A minibinder against an SH3b domain from Streptomyces bungoensis

How can a small protein hold a surface where oily side chains, hydrogen-bonding groups and charges lie side by side? That was the problem posed by the SH3b domain-containing protein of Streptomyces bungoensis. Its site combined a nonpolar and aromatic patch (L66, Y68, A81, A82, F86) with acidic D48 and E64, basic K65 and an exposed strand backbone at S51. Every structure and outcome here was computed, not measured, with each mutation judged by comparing predicted interfaces.

Target sequence: MVAGAAPAATAAPAKAKLLESVTLRAKPTNRSTARGVVPKGAVVSTNDTGSVAGATYKACGVKEKLWYPVTWKGTKGYIVAACMQFK

Starting binder, 93 residues: HYIVNIKASDPEIYKLLVRHVFFIAGIEKSEIQKAIKVLEESPDWTVEEIAKKLQKFLDENPDIAEKLLEKYGGKVVTVKVGGQTFEISVEDQ

Modelled complex:
């Protein structure tokens, strides 16, 4: 049966380091308002909001469509998953 | 031998969950793209057919399977994609 030592939670808190600087977007699309820039090397957390499928983009060498909601320096927005290296 | 159970009945949702699960587990983006290319070879596959392809991919890439096991193993985890909640589990058999 199920072992009892595992962490739980929907989209358990996950931290990622940015492989490149990315624009923090109001919506999961590069056509939405830029709310800031999350710099290369920054560490961000997705907490319990999960991912969204948004507009397809090319970033950090790949084509992808997943975006992650993050809060950066008090400002909420979406950043492209392709430039996030989760730990 | 690893088993990944993703409780989704829509093939497109299943594939989105695979993307999410791989990202969160820290799998490198180039490897994620390789996996997705395999899972998307036919637009007409059912979830069962896609799940078999995923299993084959993991059998051929044990380092990726170990990362999934480290992140998700031994439990049923709920994950959120597109505002909906889904159950996943990863087991070593």
């Amino acid at each position: 049966m199920v072992a009892g030592a595992a962490p739980a939670a929907t989209a358990a808190p996950a931290k990622a380091k940015l492989l490149e600087s990315v624009t923090l977007r109001a919506k999961p699309t590069n056509r939405s308002t830029a709310r800031g820039v999350v710099p290369k090397g920054a560490v961000v957390s997705t907490n319990d909001t999960g991912s969204v499928a948004g507009a397809t983009y090319k970033a950090c060498g790949v084509k992808e469509k997943l975006w992650y909601p993050v809060t950066w320096k008090g400002t909420k927005g979406y950043i492209v998953a392709a430039c996030m290296q989760f730990k | 031998h690893y088993i990944v159970n993703i409780k989704a009945s829509d093939p497109e949702i299943y594939k989105l969950l695979v993307r999410h699960v791989f990202f969160i587990a820290g799998i490198e983006k180039s490897e994620i793209q390789k996996a997705i290319k395999v899972l998307e070879e036919s637009p007409d596959w059912t979830v069962e057919e896609i799940a078999k392809k995923l299993q084959k991919f993991l059998d051929e890439n044990p380092d990726i399977a170990e990362k999934l096991l480290e992140k998700y193993g031994g439990k049923v985890v709920t994950v959120k994609v597109g505002g909906q909640t889904f159950e996943i589990s990863v087991e070593d058999q």

The binder laid its first helix across the patch, while its second helix met the target's V62 and its K80 and G82 formed backbone hydrogen bonds with the target's S51. Each step mutated the baseline, meaning the best design so far.

Step 1, L16→I in the binder's first helix, was expected to reduce affinity sharply. Leucine had rested against the target's A53 and K65, whereas the variant could not be placed reliably. Isoleucine branches closer to the backbone, so it may have fitted this spot or the helix less well.

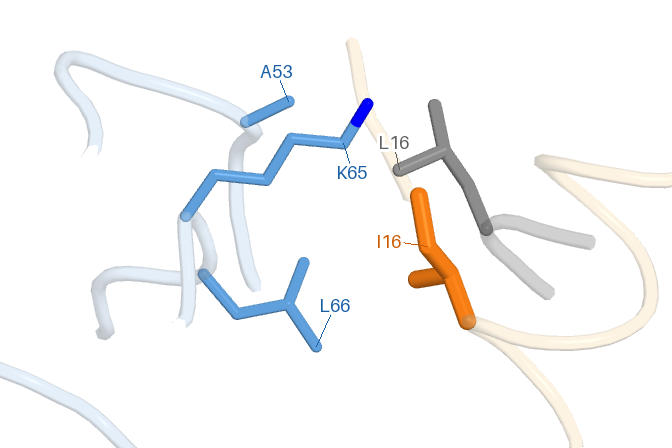
L16→I beside target A53, K65 and L66, with the old side chain gray, the new one orange and target residues blue. Here and below, any dashes link polar atoms that lie close in one sampled model; a bond that most other predictions lack is treated as absent in the text.

Step 2, K29→L in the second helix, came out far behind in the prediction. The lysine had lain against the target's C60 and V62, and leucine left the binding arrangement uncertain. Lysine can pack with its carbon chain while keeping its charged tip in water, which a shorter, branched side chain cannot imitate.

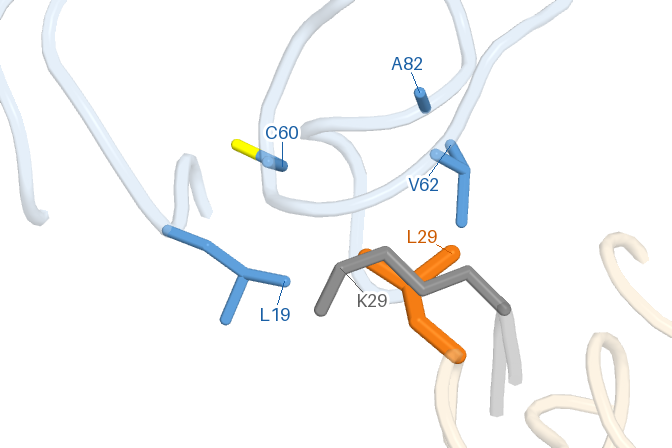
K29→L with target L19, C60, V62 and A82.

Step 3 tried K29→I, which was also predicted to be strongly deleterious. No dependable complex emerged. With both isomers faring badly, the contact with the target's C60 and V62 seemed to call for more than hydrophobicity, perhaps length, flexibility or charge.

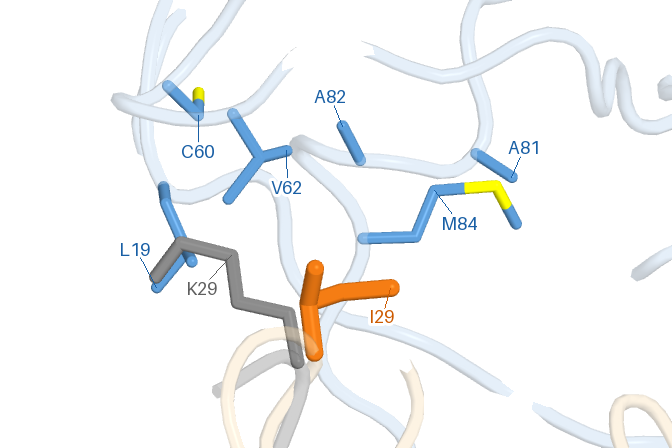
K29→I near target C60, V62, A81 and M84.

With G73→T, in a binder loop, step 4 made the modelled interaction much weaker. The glycine had no lasting contact with the target, so contacts did not explain why the variant lacked a settled position. The loop may have needed backbone angles that glycine adopts more easily.

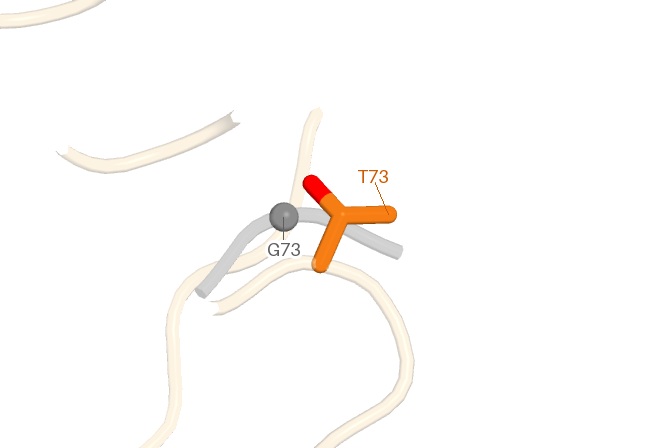
G73→T, with no target residue close enough to draw.

Step 5, I24→M in the first helix, was expected to enhance affinity. Both side chains touched the target's A14, Y68 and F86, so the gain involved no new partner. Flexible, unbranched methionine plausibly settled better against the aromatic rings, and it also suits a helix. M24 entered the baseline.

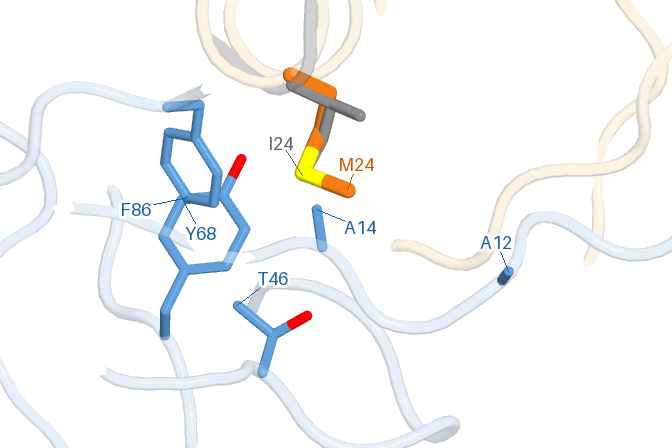
I24→M among target A14, Y68 and F86.

In step 6, V77→T in the binder's second strand came out ahead in the prediction. Valine had touched the target's A11, while threonine made no persistent contact, leaving the gain unexplained by contacts. Threonine keeps a branched shape suited to strands and may have been more comfortable facing water. T77 was carried forward.

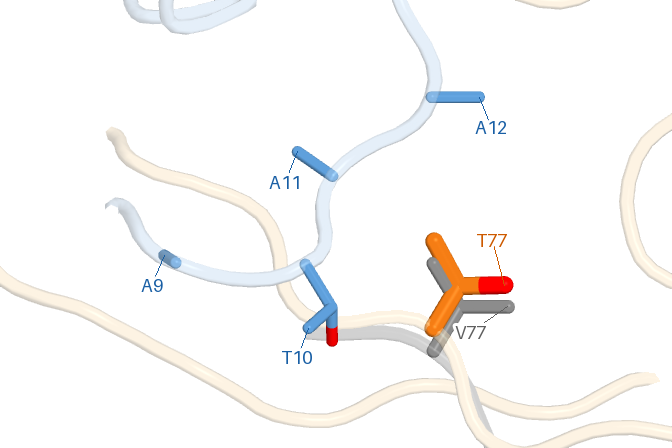
V77→T near target A9, T10, A11 and A12.

Step 7 reversed a charge on that strand with K80→E, and predicted affinity fell steeply. In the baseline, K80 formed a salt bridge with the target's D48 as well as its backbone hydrogen bond to S51. The variant found no convincing placement, possibly because glutamate and D48 repelled each other beside the paired backbones.

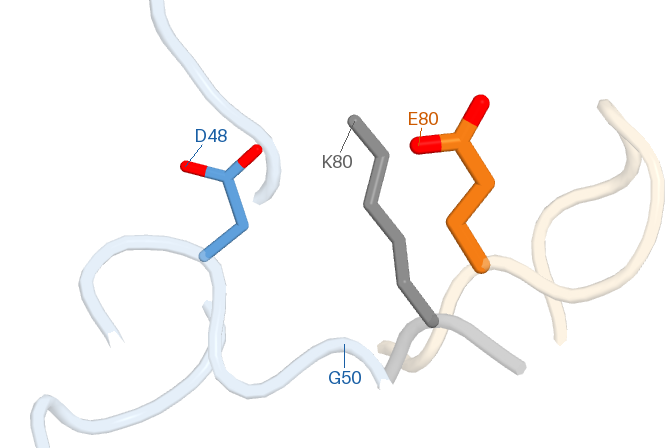
K80→E laid onto the earlier design's pose, with target D48 and G50.

Step 8 combined H20→Y, K80→Q and V81→S, a set predicted to be highly deleterious. H20, in the first helix, had hydrogen-bonded to the target's S51, Y68 and T49 backbone and sat against G50. K80 had paired with D48, and V81 had only grazed S51. The resulting complex was unresolved. A larger ring might have disrupted the histidine's network, but no single mutation could be blamed.

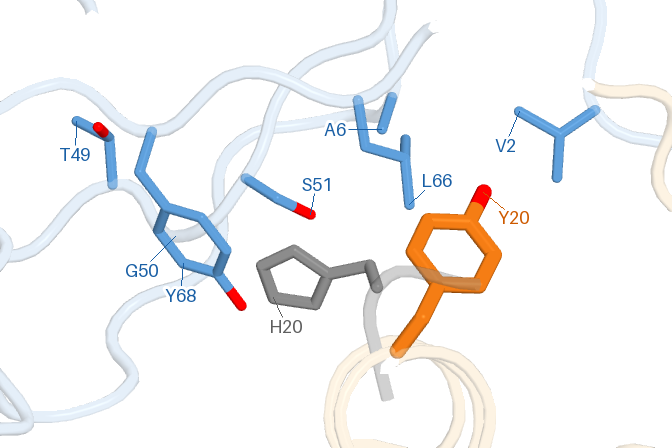
H20→Y with target T49, G50, S51 and Y68.

Step 9, V76→T in a binder loop, was predicted to be neutral. Neither residue engaged the target consistently, so a similarly sized polar replacement apparently mattered little. The baseline kept valine.

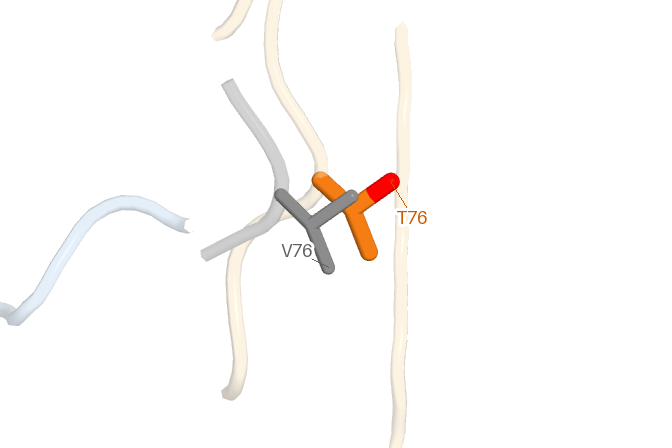
V76→T, with no target residue within drawing range.

In step 10, H20→Y, M24→V and V79→I together weakened the modelled interaction greatly. The set altered both the histidine's hydrogen-bonding site and the methionine that now lay against the target's A14, T49, Y68 and F86; V79, in the second strand, had no regular contact. No reliable arrangement remained. Valine may have been too short at 24, although H20→Y, shared with step 8, was equally suspect.

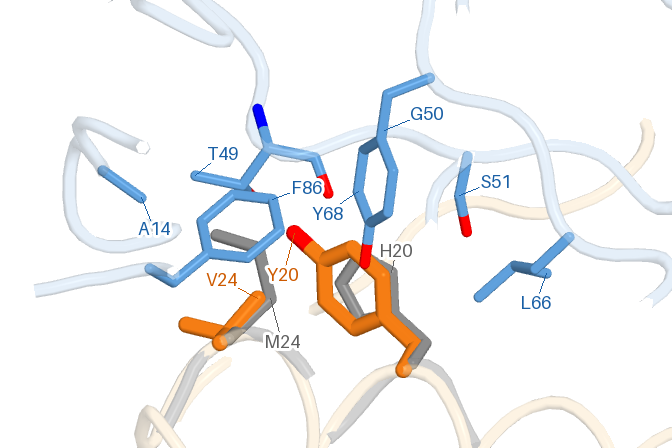
H20→Y and M24→V laid onto the earlier design's pose, near target A14, S51, Y68 and F86.

Step 11, V81→L in the second strand, left expected affinity essentially unchanged. Valine had brushed the target's S51, whereas leucine reached V52. Elsewhere, binder R19 gained packing against target L66, and binder H20 against S51. Extra contacts thus brought no clear predicted benefit, and V81 stayed.

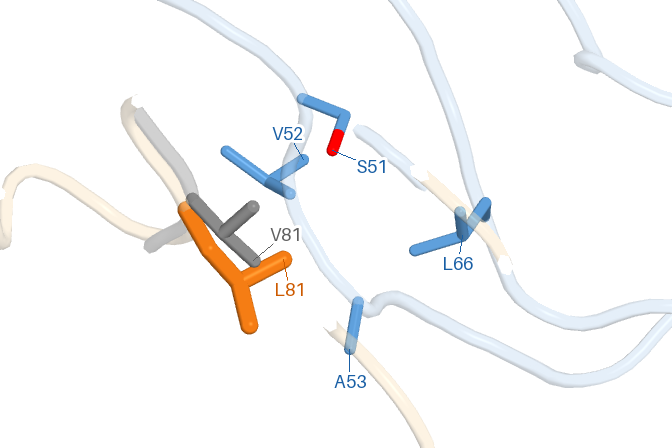
V81→L beside target S51, V52, A53 and L66.

F23→E, in the first helix, put step 12 far behind in the prediction. The phenylalanine had nestled among the target's E64, L66, Y68, A81, A82 and F86, and without it the binder had no well-defined position. Burying a carboxylate in this largely nonpolar pocket, next to another glutamate, would probably be costly.

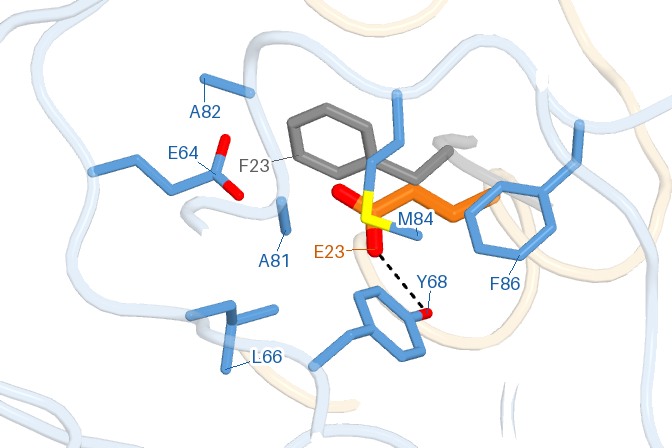
F23→E among target E64, L66, Y68 and F86.

Step 13, F23→A, was likewise expected to reduce affinity severely, again without a trustworthy complex. Alanine adds no charge and favors helices, so this result suggested that losing the ring was damaging in itself. A methyl group could hardly fill the same target pocket.

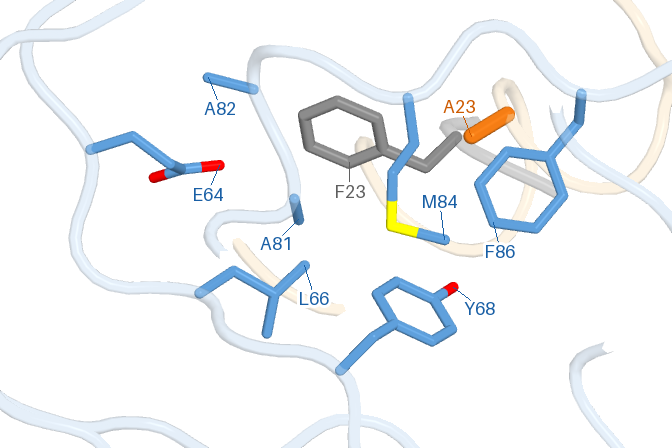
F23→A with target L66, Y68, A81, A82 and F86.

For step 14, M24→F, K71→M and K80→Q made the modelled interaction far weaker. Methionine had fitted beside the target's Y68 and F86, K71 in the fourth helix had skimmed A14, and K80 had bridged to D48. The variant's placement was uncertain. A rigid ring at 24 may have crowded the target's aromatics, but the three effects could not be separated.

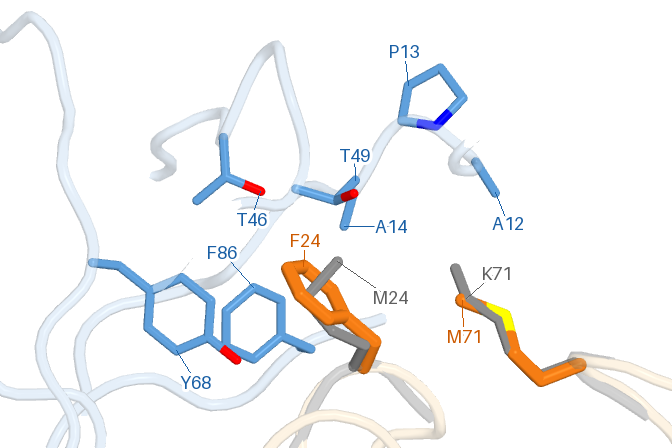
M24→F and K71→M laid onto the earlier design's pose, near target A14, Y68 and F86.

Step 15 brought together R19→S, F23→L and V81→I, and predicted affinity dropped heavily. R19, in the first helix, had formed a salt bridge with the target's E64 and leaned on K65 despite their like charges. F23 had filled the pocket, while V81 was marginal. Losing both the bridge and the ring could account for the lack of a credible complex, though neither was isolated here.

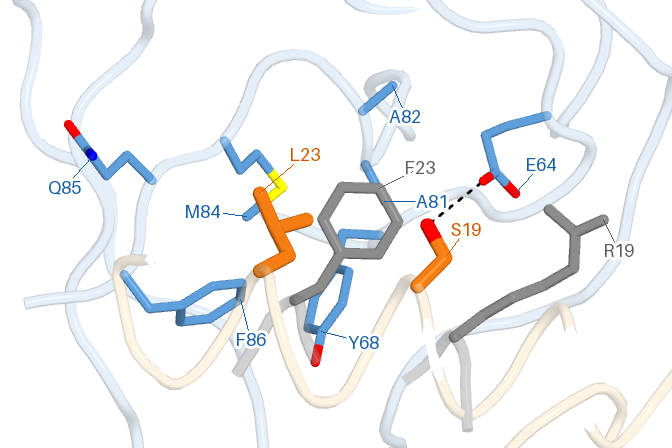
F23→L and R19→S with target E64, Y68, A82 and F86.

Step 16, comprising K15→E, F23→Y and K80→T, was predicted to be beneficial. In the first helix, K15 had lacked a regular partner, but E15 formed a salt bridge with the target's K65. Y23 preserved the phenylalanine's packing and added a hydrogen bond to the target's E64. T80 gave up the D48 bridge, touched T49 and retained the backbone bond to S51. The D48 bridge was therefore dispensable in this setting, which supported repulsion as the explanation for step 7. All three mutations joined the baseline, with their individual contributions unknown.

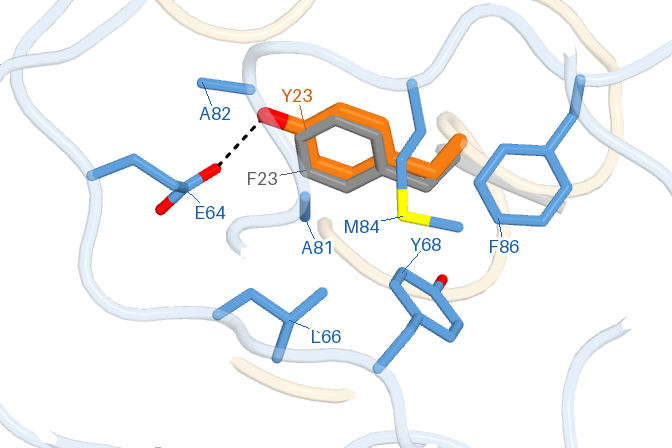
F23→Y among target E64, L66, Y68 and F86.

Step 17 changed the first helix with L16→N, H20→R and Y23→V, and came out well behind in the prediction, by a large margin. Leucine had covered the target's A53 and K65, histidine had bonded to S51 and Y68, and tyrosine had occupied the pocket and bonded to E64. No clear binding arrangement survived. Polarity at 16, length at 20 and lost bulk at 23 were all possible causes.

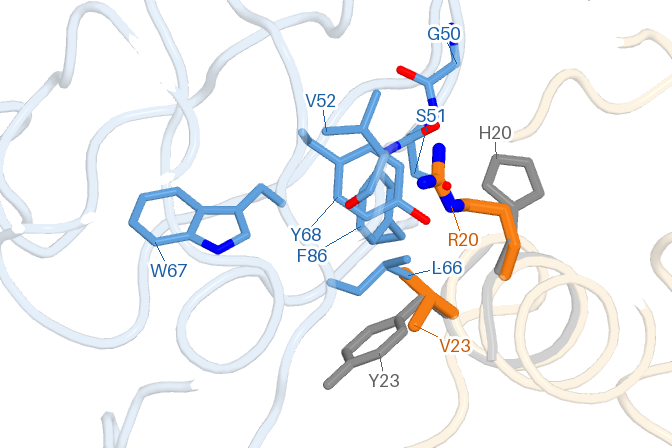
Y23→V and H20→R laid onto the earlier design's pose, with target S51, L66, Y68 and F86.

The best design was the one from step 16, carrying K15→E, F23→Y, I24→M, V77→T and K80→T. Its interface was confidently modelled, and it came out far ahead of the start in the prediction.

Final binder: HYIVNIKASDPEIYELLVRHVFYMAGIEKSEIQKAIKVLEESPDWTVEEIAKKLQKFLDENPDIAEKLLEKYGGKVTTVTVGGQTFEISVEDQ

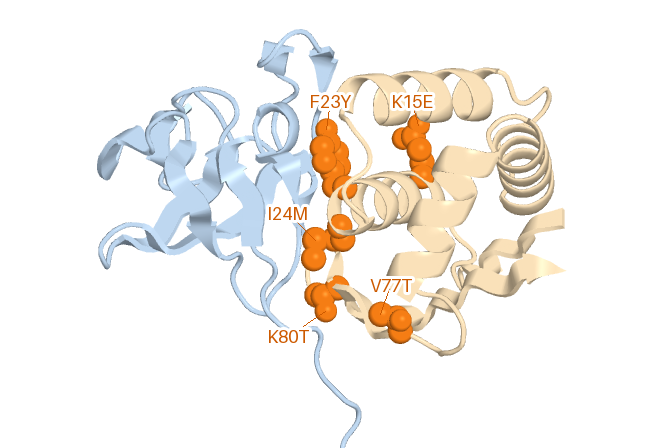
The final complex, with the target pale blue, the binder pale orange and side chains that differ from the start as orange spheres.

Overall, the predictions favored an interface carried by the binder's first helix. They called for an aromatic ring at 23 in the target's L66, Y68 and F86 pocket, with tyrosine also reaching E64, flexible methionine at 24 and leucine at 16. The best model kept H20 bonded to the target's S51 and Y68 and paired binder E15 and R19 with target K65 and E64, although none of those three binder positions was tested alone. Around the helix, it held binder K29 against target C60 and V62 and bonded the backbones of binder T80 and G82 to target S51. Binder G26 and Q33, never varied, hydrogen-bonded to target Q85 and E64.

Away from the main contacts, the predictions favored threonine over valine at binder position 77. They argued against a small or acidic residue at 23, isoleucine at 16, branched hydrophobic residues at 29, threonine in place of G73, and a negative charge at 80 beside the target's D48.